Tuning a minibinder against ribosomal protein eS24

The starting design was an 85-residue minibinder that rested its second helix, its third helix and the loop between them against small ribosomal subunit protein eS24. It covered the beginning of the target chain, a neighboring helix and the loop leading out of that helix. All structures and binding effects described here were computed, and none was checked by experiment.

Target sequence: MEIEILEEDENPMLHRTDLRVEIQHEDATPERLSVRDSVAAMLNKDADEVVVRKLNTQFGMRKTVGEIRVYEDQKYAQEIEQTHMLERNKIGQEEEA

Starting binder sequence: SEEELWKFLGREVQRKVEELLKIVAEKLKSSPERRKEIERILRRVRRTGRNGRRVAEDKEMTPRFKIRIYRTDLKQLAELREKLQ

Predicted complex (target, then binder):
Amino acid sequence: MEIEILEEDENPMLHRTDLRVEIQHEDATPERLSVRDSVAAMLNKDADEVVVRKLNTQFGMRKTVGEIRVYEDQKYAQEIEQTHMLERNKIGQEEEA
Amino acid sequence: SEEELWKFLGREVQRKVEELLKIVAEKLKSSPERRKEIERILRRVRRTGRNGRRVAEDKEMTPRFKIRIYRTDLKQLAELREKLQ
């Protein structure tokens, strides 16, 4: 997959940056954690600082639009995000992603 | 080829990380007053190394995407080296 940033909105009060990204993929819609890891690598962040909120695949295809929150530190993600979102993104787990 | 290029850049990232880890170790000894700043740089250098290894092992990233990531990593490592001076 390849990822391009479509929109970037800094939110310093919440210690995060909100991204809208376009994901180009050759196969099925990428998994949430695969997107998380790719965005983390792209931005030189730890995977537990990146929260994938939504993945919307455009009609029929090889492009997905993602809504992503990139936190300054995982502690801010843990304070701000709901528990189910933390679980879906594996935030607060010890394993290396 | 793009395959050869991302492999070369990935090795360059690891080489620069190793160089910076040595410089950080010396700076922690010679500049104890900068300890907190140097430790922040150390964490960023270590993160770059981990992410570089993750990128190398990723089978779903395209070679072009890996190249873009590694070029950004090399730029960031150069900036961290400058901050250590």

On the binder's second helix, Arg47 formed salt bridges with target Asp46 and Glu49, Arg50 also paired with Asp46, and Thr48 hydrogen bonded to target Asn44. In the binder's loop, Glu60 and Thr62 made backbone hydrogen bonds with target Met1, while Met61 lay against target Ser38. On the third helix, Phe65 and Ile69 met target Met42 and its neighbors, Arg68 reached target Ile3 and Glu4, and Gln76 hydrogen bonded to target Asn44. Each candidate carried one substitution in the parent, meaning the best design up to that point.

The first candidate, T62I, was predicted to bind far worse than the starting design. Besides its backbone bond, binder Thr62 had nestled against target Met1 and Glu2 and hydrogen bonded to Glu2. Isoleucine is branched like threonine but larger and without a hydroxyl, so it may have been a poor fit for this partly polar spot. The candidate could not be placed reliably on the target, which left its contacts unknown.

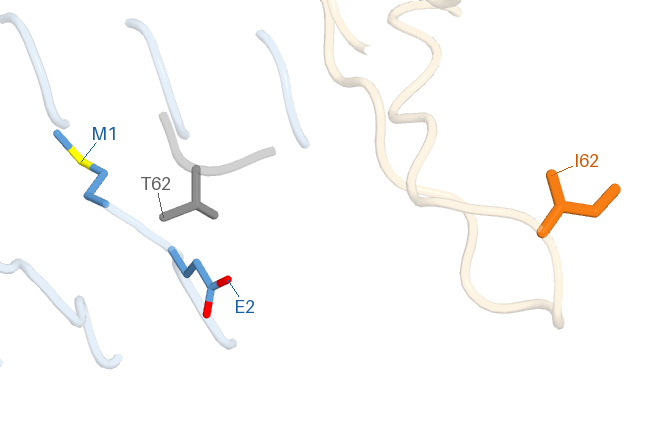
T62I is overlaid on the parent's pose near target Met1 and Glu2, with the old side chain gray, the new one orange and target residues blue. Dashes in these pictures mark polar contacts in a single prediction; a bond that most other predictions lack is treated as absent in the text.

M61R, one position earlier in the loop, also made predicted binding much worse. Binder Met61 had laid a flexible, nonpolar side chain against target Ser38. Arginine brings a charge that is costly to shield from water, a possible reason why no dependable binding arrangement emerged.

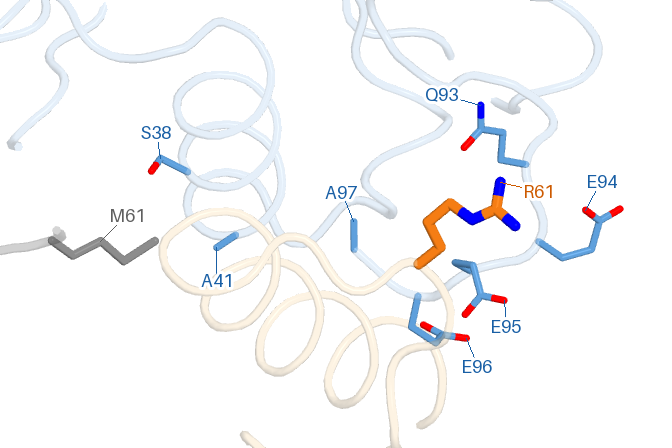
M61R is overlaid on the parent's pose, with target Ser38, Ala41 and Gln93 through Ala97.

With E60A, the binder was expected to bind far worse. Binder Glu60 had bonded to target Met1 through its backbone, which alanine could do as well, so that contact did not explain the result. The glutamate may have helped shape the loop, but the new complex was too uncertain to tell.

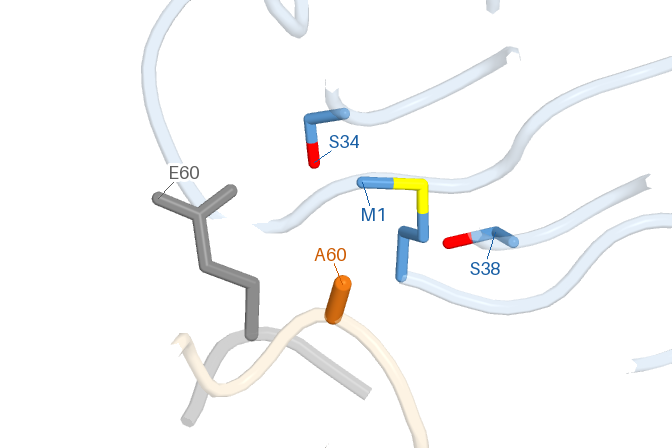
E60A is shown on the parent's pose beside target Met1, Ser34 and Ser38.

N51E, on the second helix, brought a large drop in predicted binding. Binder Asn51 had only grazed target Ala40 and Asn44, and the glutamate's contacts could not be established. A longer, negative side chain may have been unwelcome near the target's acidic Asp46 and Glu49.

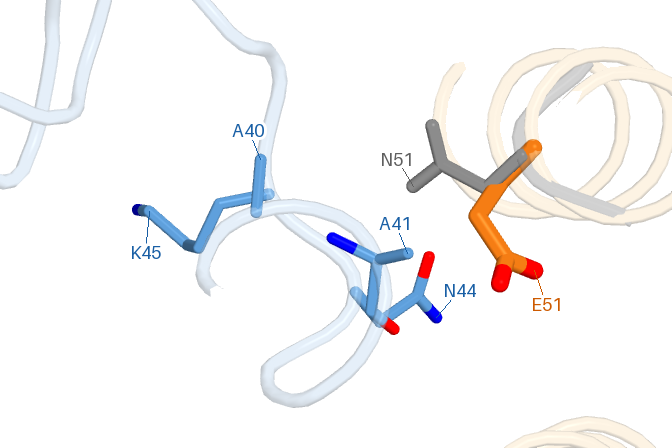
N51E is shown on the parent's pose with target Ala40, Ala41, Asn44 and Lys45.

The F65D candidate was predicted to bind much worse. The ring of binder Phe65 had extended from the third helix to cover target Glu2, Ile3 and Met42. Aspartate would remove most of that nonpolar surface and put a negative charge beside Glu2. Either could explain why the candidate found no convincing position on the target.

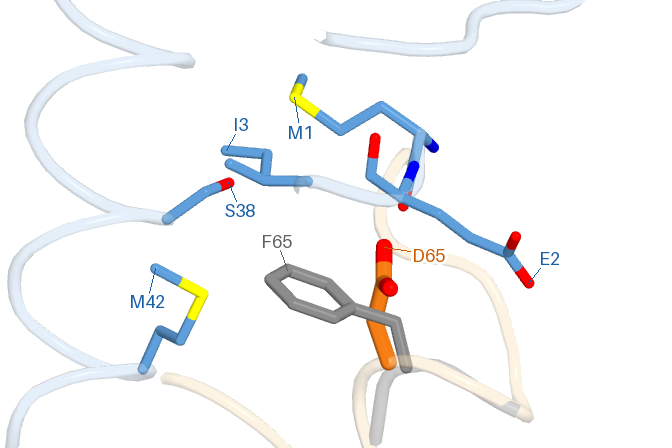
F65D is overlaid on the parent's pose among target Met1, Glu2, Ile3, Ser38 and Met42.

Predicted binding also fell steeply with R47P. Binder Arg47 had leaned on target Asn44 and Lys45 while pairing with Asp46 and Glu49. Proline cannot form those salt bridges, and it tends to disrupt a helix because it lacks a backbone amide hydrogen. With no trustworthy structure, these possible causes could not be separated.

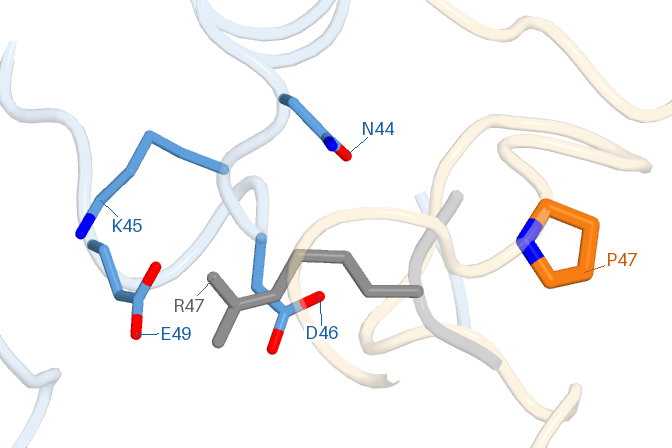
R47P is shown on the parent's pose with target Asn44, Lys45, Asp46 and Glu49.

R54V was computed to bind far worse than the parent. Binder Arg54, further along the second helix, had made only marginal contact with target Asp37, and the valine candidate had no reliable placement. Losing a longer-range attraction to the acidic surface may have mattered, as may valine's low preference for helices.

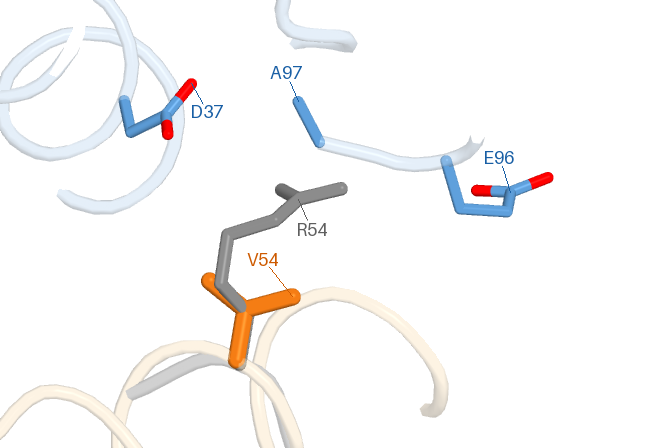
R54V is overlaid on the parent's pose near target Asp37, Glu96 and Ala97.

R54K, at the same position, was likewise predicted to bind far worse, and its placement was also unclear. Lysine keeps the positive charge and suits helices, so neither charge nor helix preference alone could account for both results. Arginine's reach or its broad guanidinium group may have been important, though its faint contact with target Asp37 did not explain so large an effect.

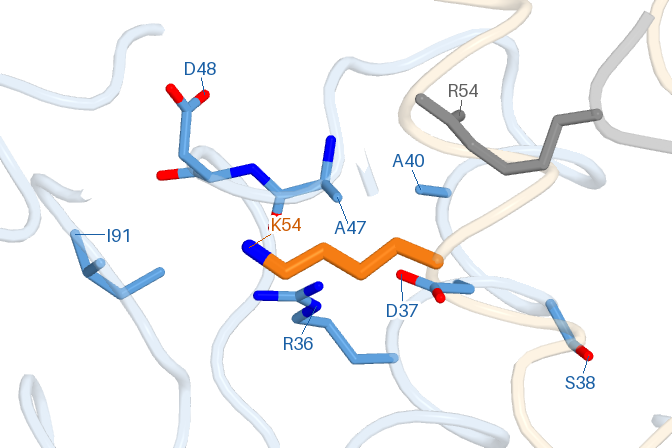
R54K is shown on the parent's pose with target residues including Arg36, Asp37, Ser38 and Ala40.

F65I left the binder with much worse predicted binding and no well-defined complex. Unlike aspartate, isoleucine kept this position hydrophobic. Together, the two substitutions suggested that the surface formed by target Glu2, Ile3 and Met42 called for the size and flat shape of the phenylalanine ring.

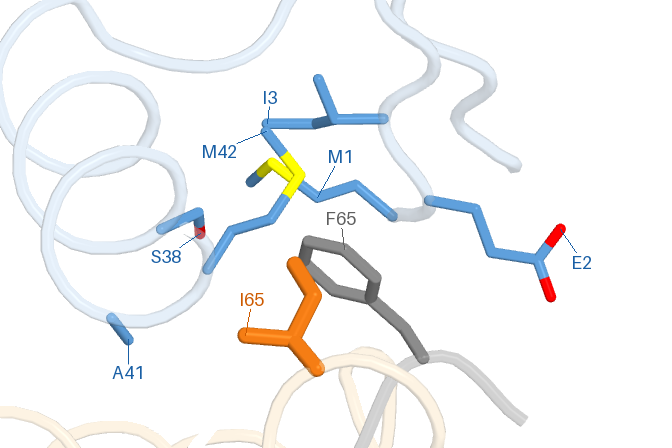
F65I is shown on the parent's pose among target Met1, Glu2, Ile3, Ser38, Ala41 and Met42.

The M61S candidate was expected to bind far worse. Serine was probably too short to reproduce the contact of binder Met61 with target Ser38, although its actual position remained unresolved. Since a long charged residue and a small polar one had both fared badly, methionine's combination of length and nonpolar character seemed to matter.

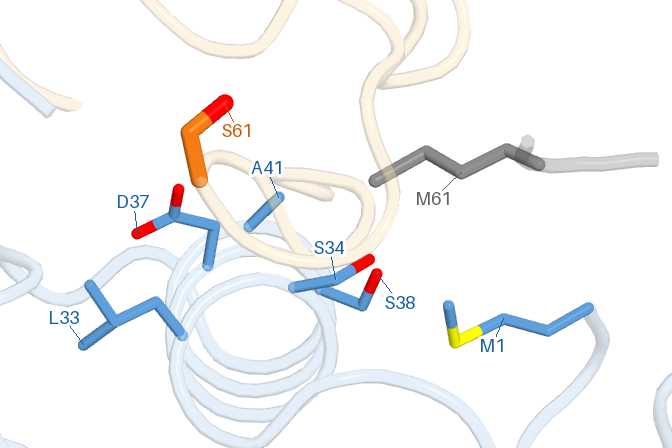
M61S is overlaid on the parent's pose with target residues including Ser34, Asp37, Ser38 and Ala41.

R47E made predicted binding much worse and yielded no credible placement. Reversing the charge of binder Arg47 could have relieved its repulsion from target Lys45, but it would also set an acid against target Asp46 and Glu49. As with proline, the loss of those salt bridges was a likely cause. The starting design remained the parent.

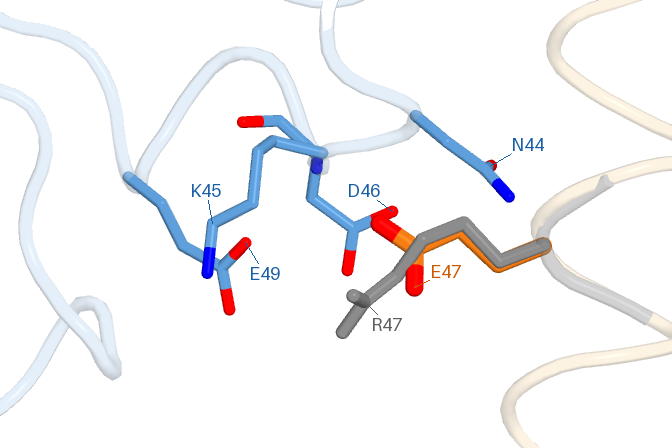
R47E is overlaid on the parent's pose beside target Asn44, Lys45, Asp46 and Glu49.

S31E was predicted to bind better, and this candidate became the parent. Position 31 lay in a binder loop where neither serine nor glutamate made lasting contact with the target. Elsewhere, binder Arg54 settled against target Ala40 and Ala41, while binder Arg47 stopped resting on target Lys45 and binder Gln76 lost its hydrogen bond to target Asn44. These mixed shifts did not clearly explain the gain, which may have come indirectly through the binder's shape or overall charge.

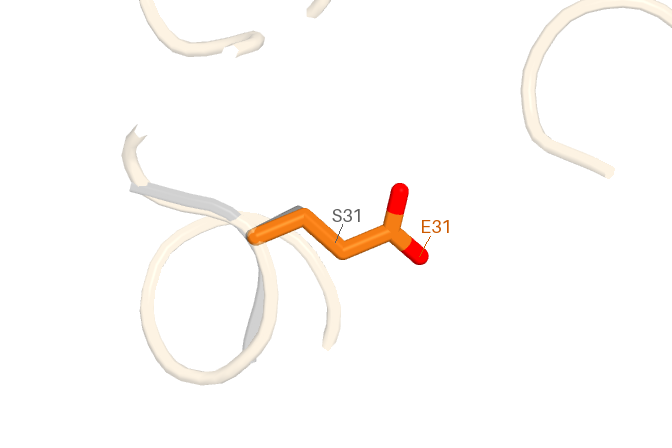
S31E is shown with the old binder overlaid on the new pose and no target residue near enough to draw.

Added to that parent, N51I was predicted to bind about equally well and was not kept. Binder Asn51 by then lay against target Ala41 and Asn44 and hydrogen bonded to the Ala41 backbone. Isoleucine preserved the packing but gave up the bond. Binder Arg47 and Gln76 gained hydrogen bonds to target Asn44, as did binder Glu60 to target Ser34. Meanwhile, Arg47 lost both its salt bridge with target Glu49 and its unfavorable closeness to target Lys45, and binder Arg54 left target Ala40. The changes may have roughly canceled.

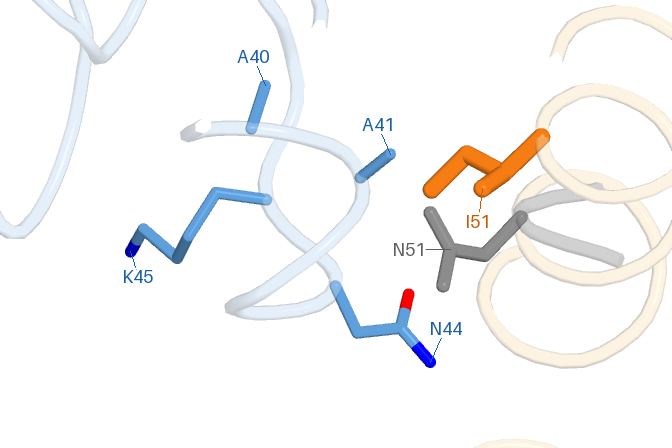
N51I is shown with target Ala40, Ala41, Asn44 and Lys45.

R68Y, on the third helix, was computed to bind far worse. In the parent, binder Arg68 had hydrogen bonded to the backbone of target Ile3. A rigid tyrosine ring may have been unable to reach that strand as flexible arginine did, though the candidate's structure was too uncertain to confirm this.

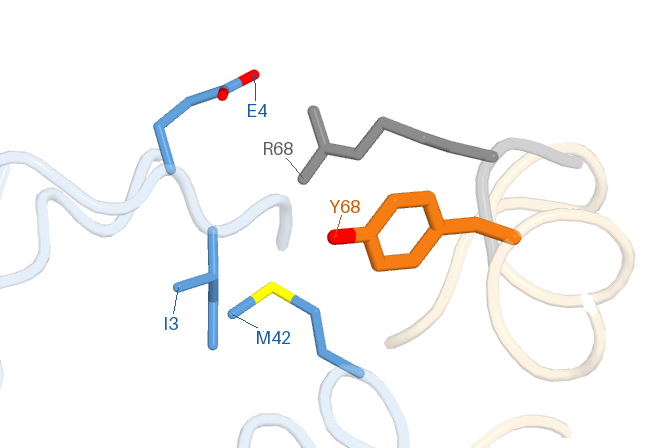
R68Y is overlaid on the parent's pose near target Ile3, Glu4 and Met42.

A large loss of predicted binding followed R64N. Binder Arg64, also on the third helix, had formed a salt bridge with target Glu2 in the parent. Asparagine is shorter and neutral, so losing that pairing plausibly contributed to the lack of a well-defined complex.

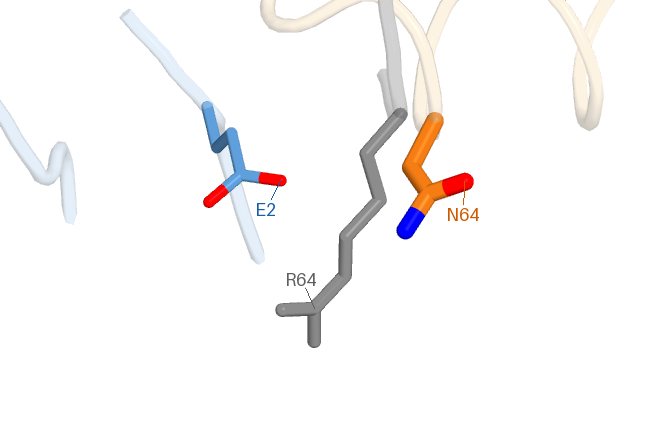
R64N is shown on the parent's pose beside target Glu2.

The D58N candidate was predicted to bind better, and the substitution was carried forward alongside S31E. At this binder loop position, aspartate and asparagine alike only brushed target Ser38. Nearby, however, binder Glu60 gained packing against target Met1 and a hydrogen bond to target Ser34, and binder Gln76 recovered its bond to target Asn44. Removing a negative charge close to Glu60 may have let the loop sit more favorably.

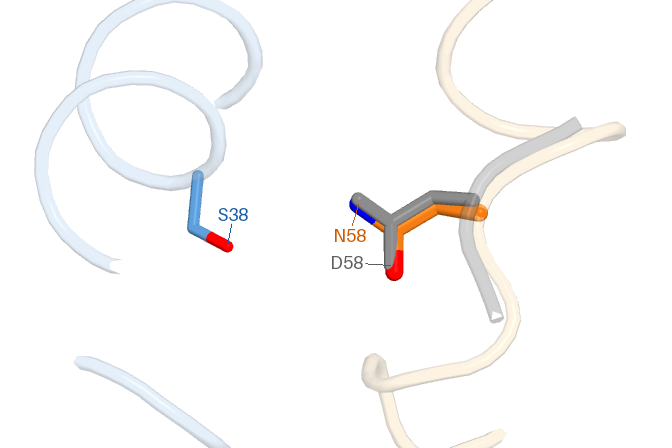
D58N is shown next to target Ser38.

D73Y improved predicted binding over that parent and was kept. Binder Asp73, on the third helix, had scarcely reached target Asn44, whereas tyrosine lay against it and hydrogen bonded to the backbone of target Ala41. Binder Asn51 gave up its contacts with Ala41 and bonded instead to target Asn44 and the Lys45 backbone, while binder Arg47 shifted its packing from Asn44 to Lys45. Tyrosine probably helped by spanning a gap, with a ring for packing and a hydroxyl at its tip.

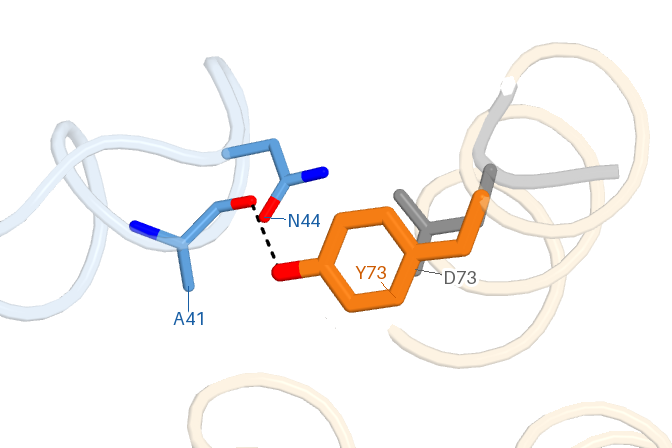
D73Y is shown with target Ala41 and Asn44.

The best design overall combined S31E, D58N and D73Y. It was predicted to bind far better than the starting design, and its interface was modeled with confidence.

Final binder sequence: SEEELWKFLGREVQRKVEELLKIVAEKLKSEPERRKEIERILRRVRRTGRNGRRVAENKEMTPRFKIRIYRTYLKQLAELREKLQ

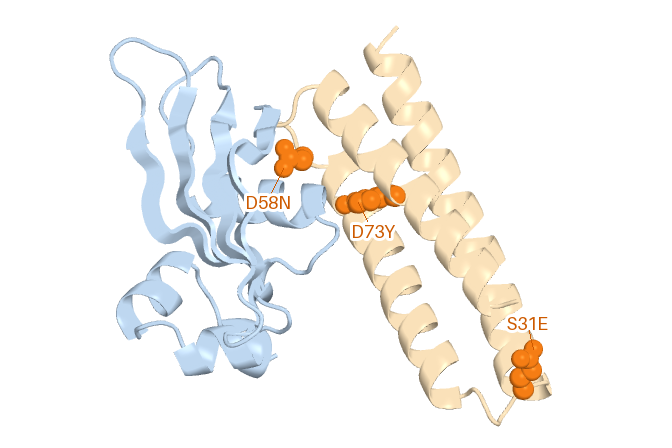
The whole final complex is shown with the target pale blue, the binder pale orange and the side chains that differ from the start as orange spheres.

Along the target's opening strand, the predictions favored a binder with phenylalanine at 65 to cover target Glu2, Ile3 and nearby Met42, and arginines at 64 and 68 to meet the strand's acids and backbone. In the binder's loop, they favored glutamate at 60, methionine at 61, threonine at 62 and neutral asparagine over aspartate at 58. Around target Ala41 through Glu49, they favored binder Arg47 facing the acids and Tyr73 reaching Ala41 and Asn44. Binder Thr48, Arg50, Ile69 and Gln76 also contributed contacts there but were never varied.

Arginine at binder position 54 and glutamate at 31 were preferred for less clear reasons, and position 51 accepted asparagine or isoleucine once S31E was present. The predictions argued against acids at binder positions 47, 51 and 65, proline at 47, and the assumption that a similar side chain would serve, since even lysine at 54 and isoleucine at 65 sharply reduced predicted binding.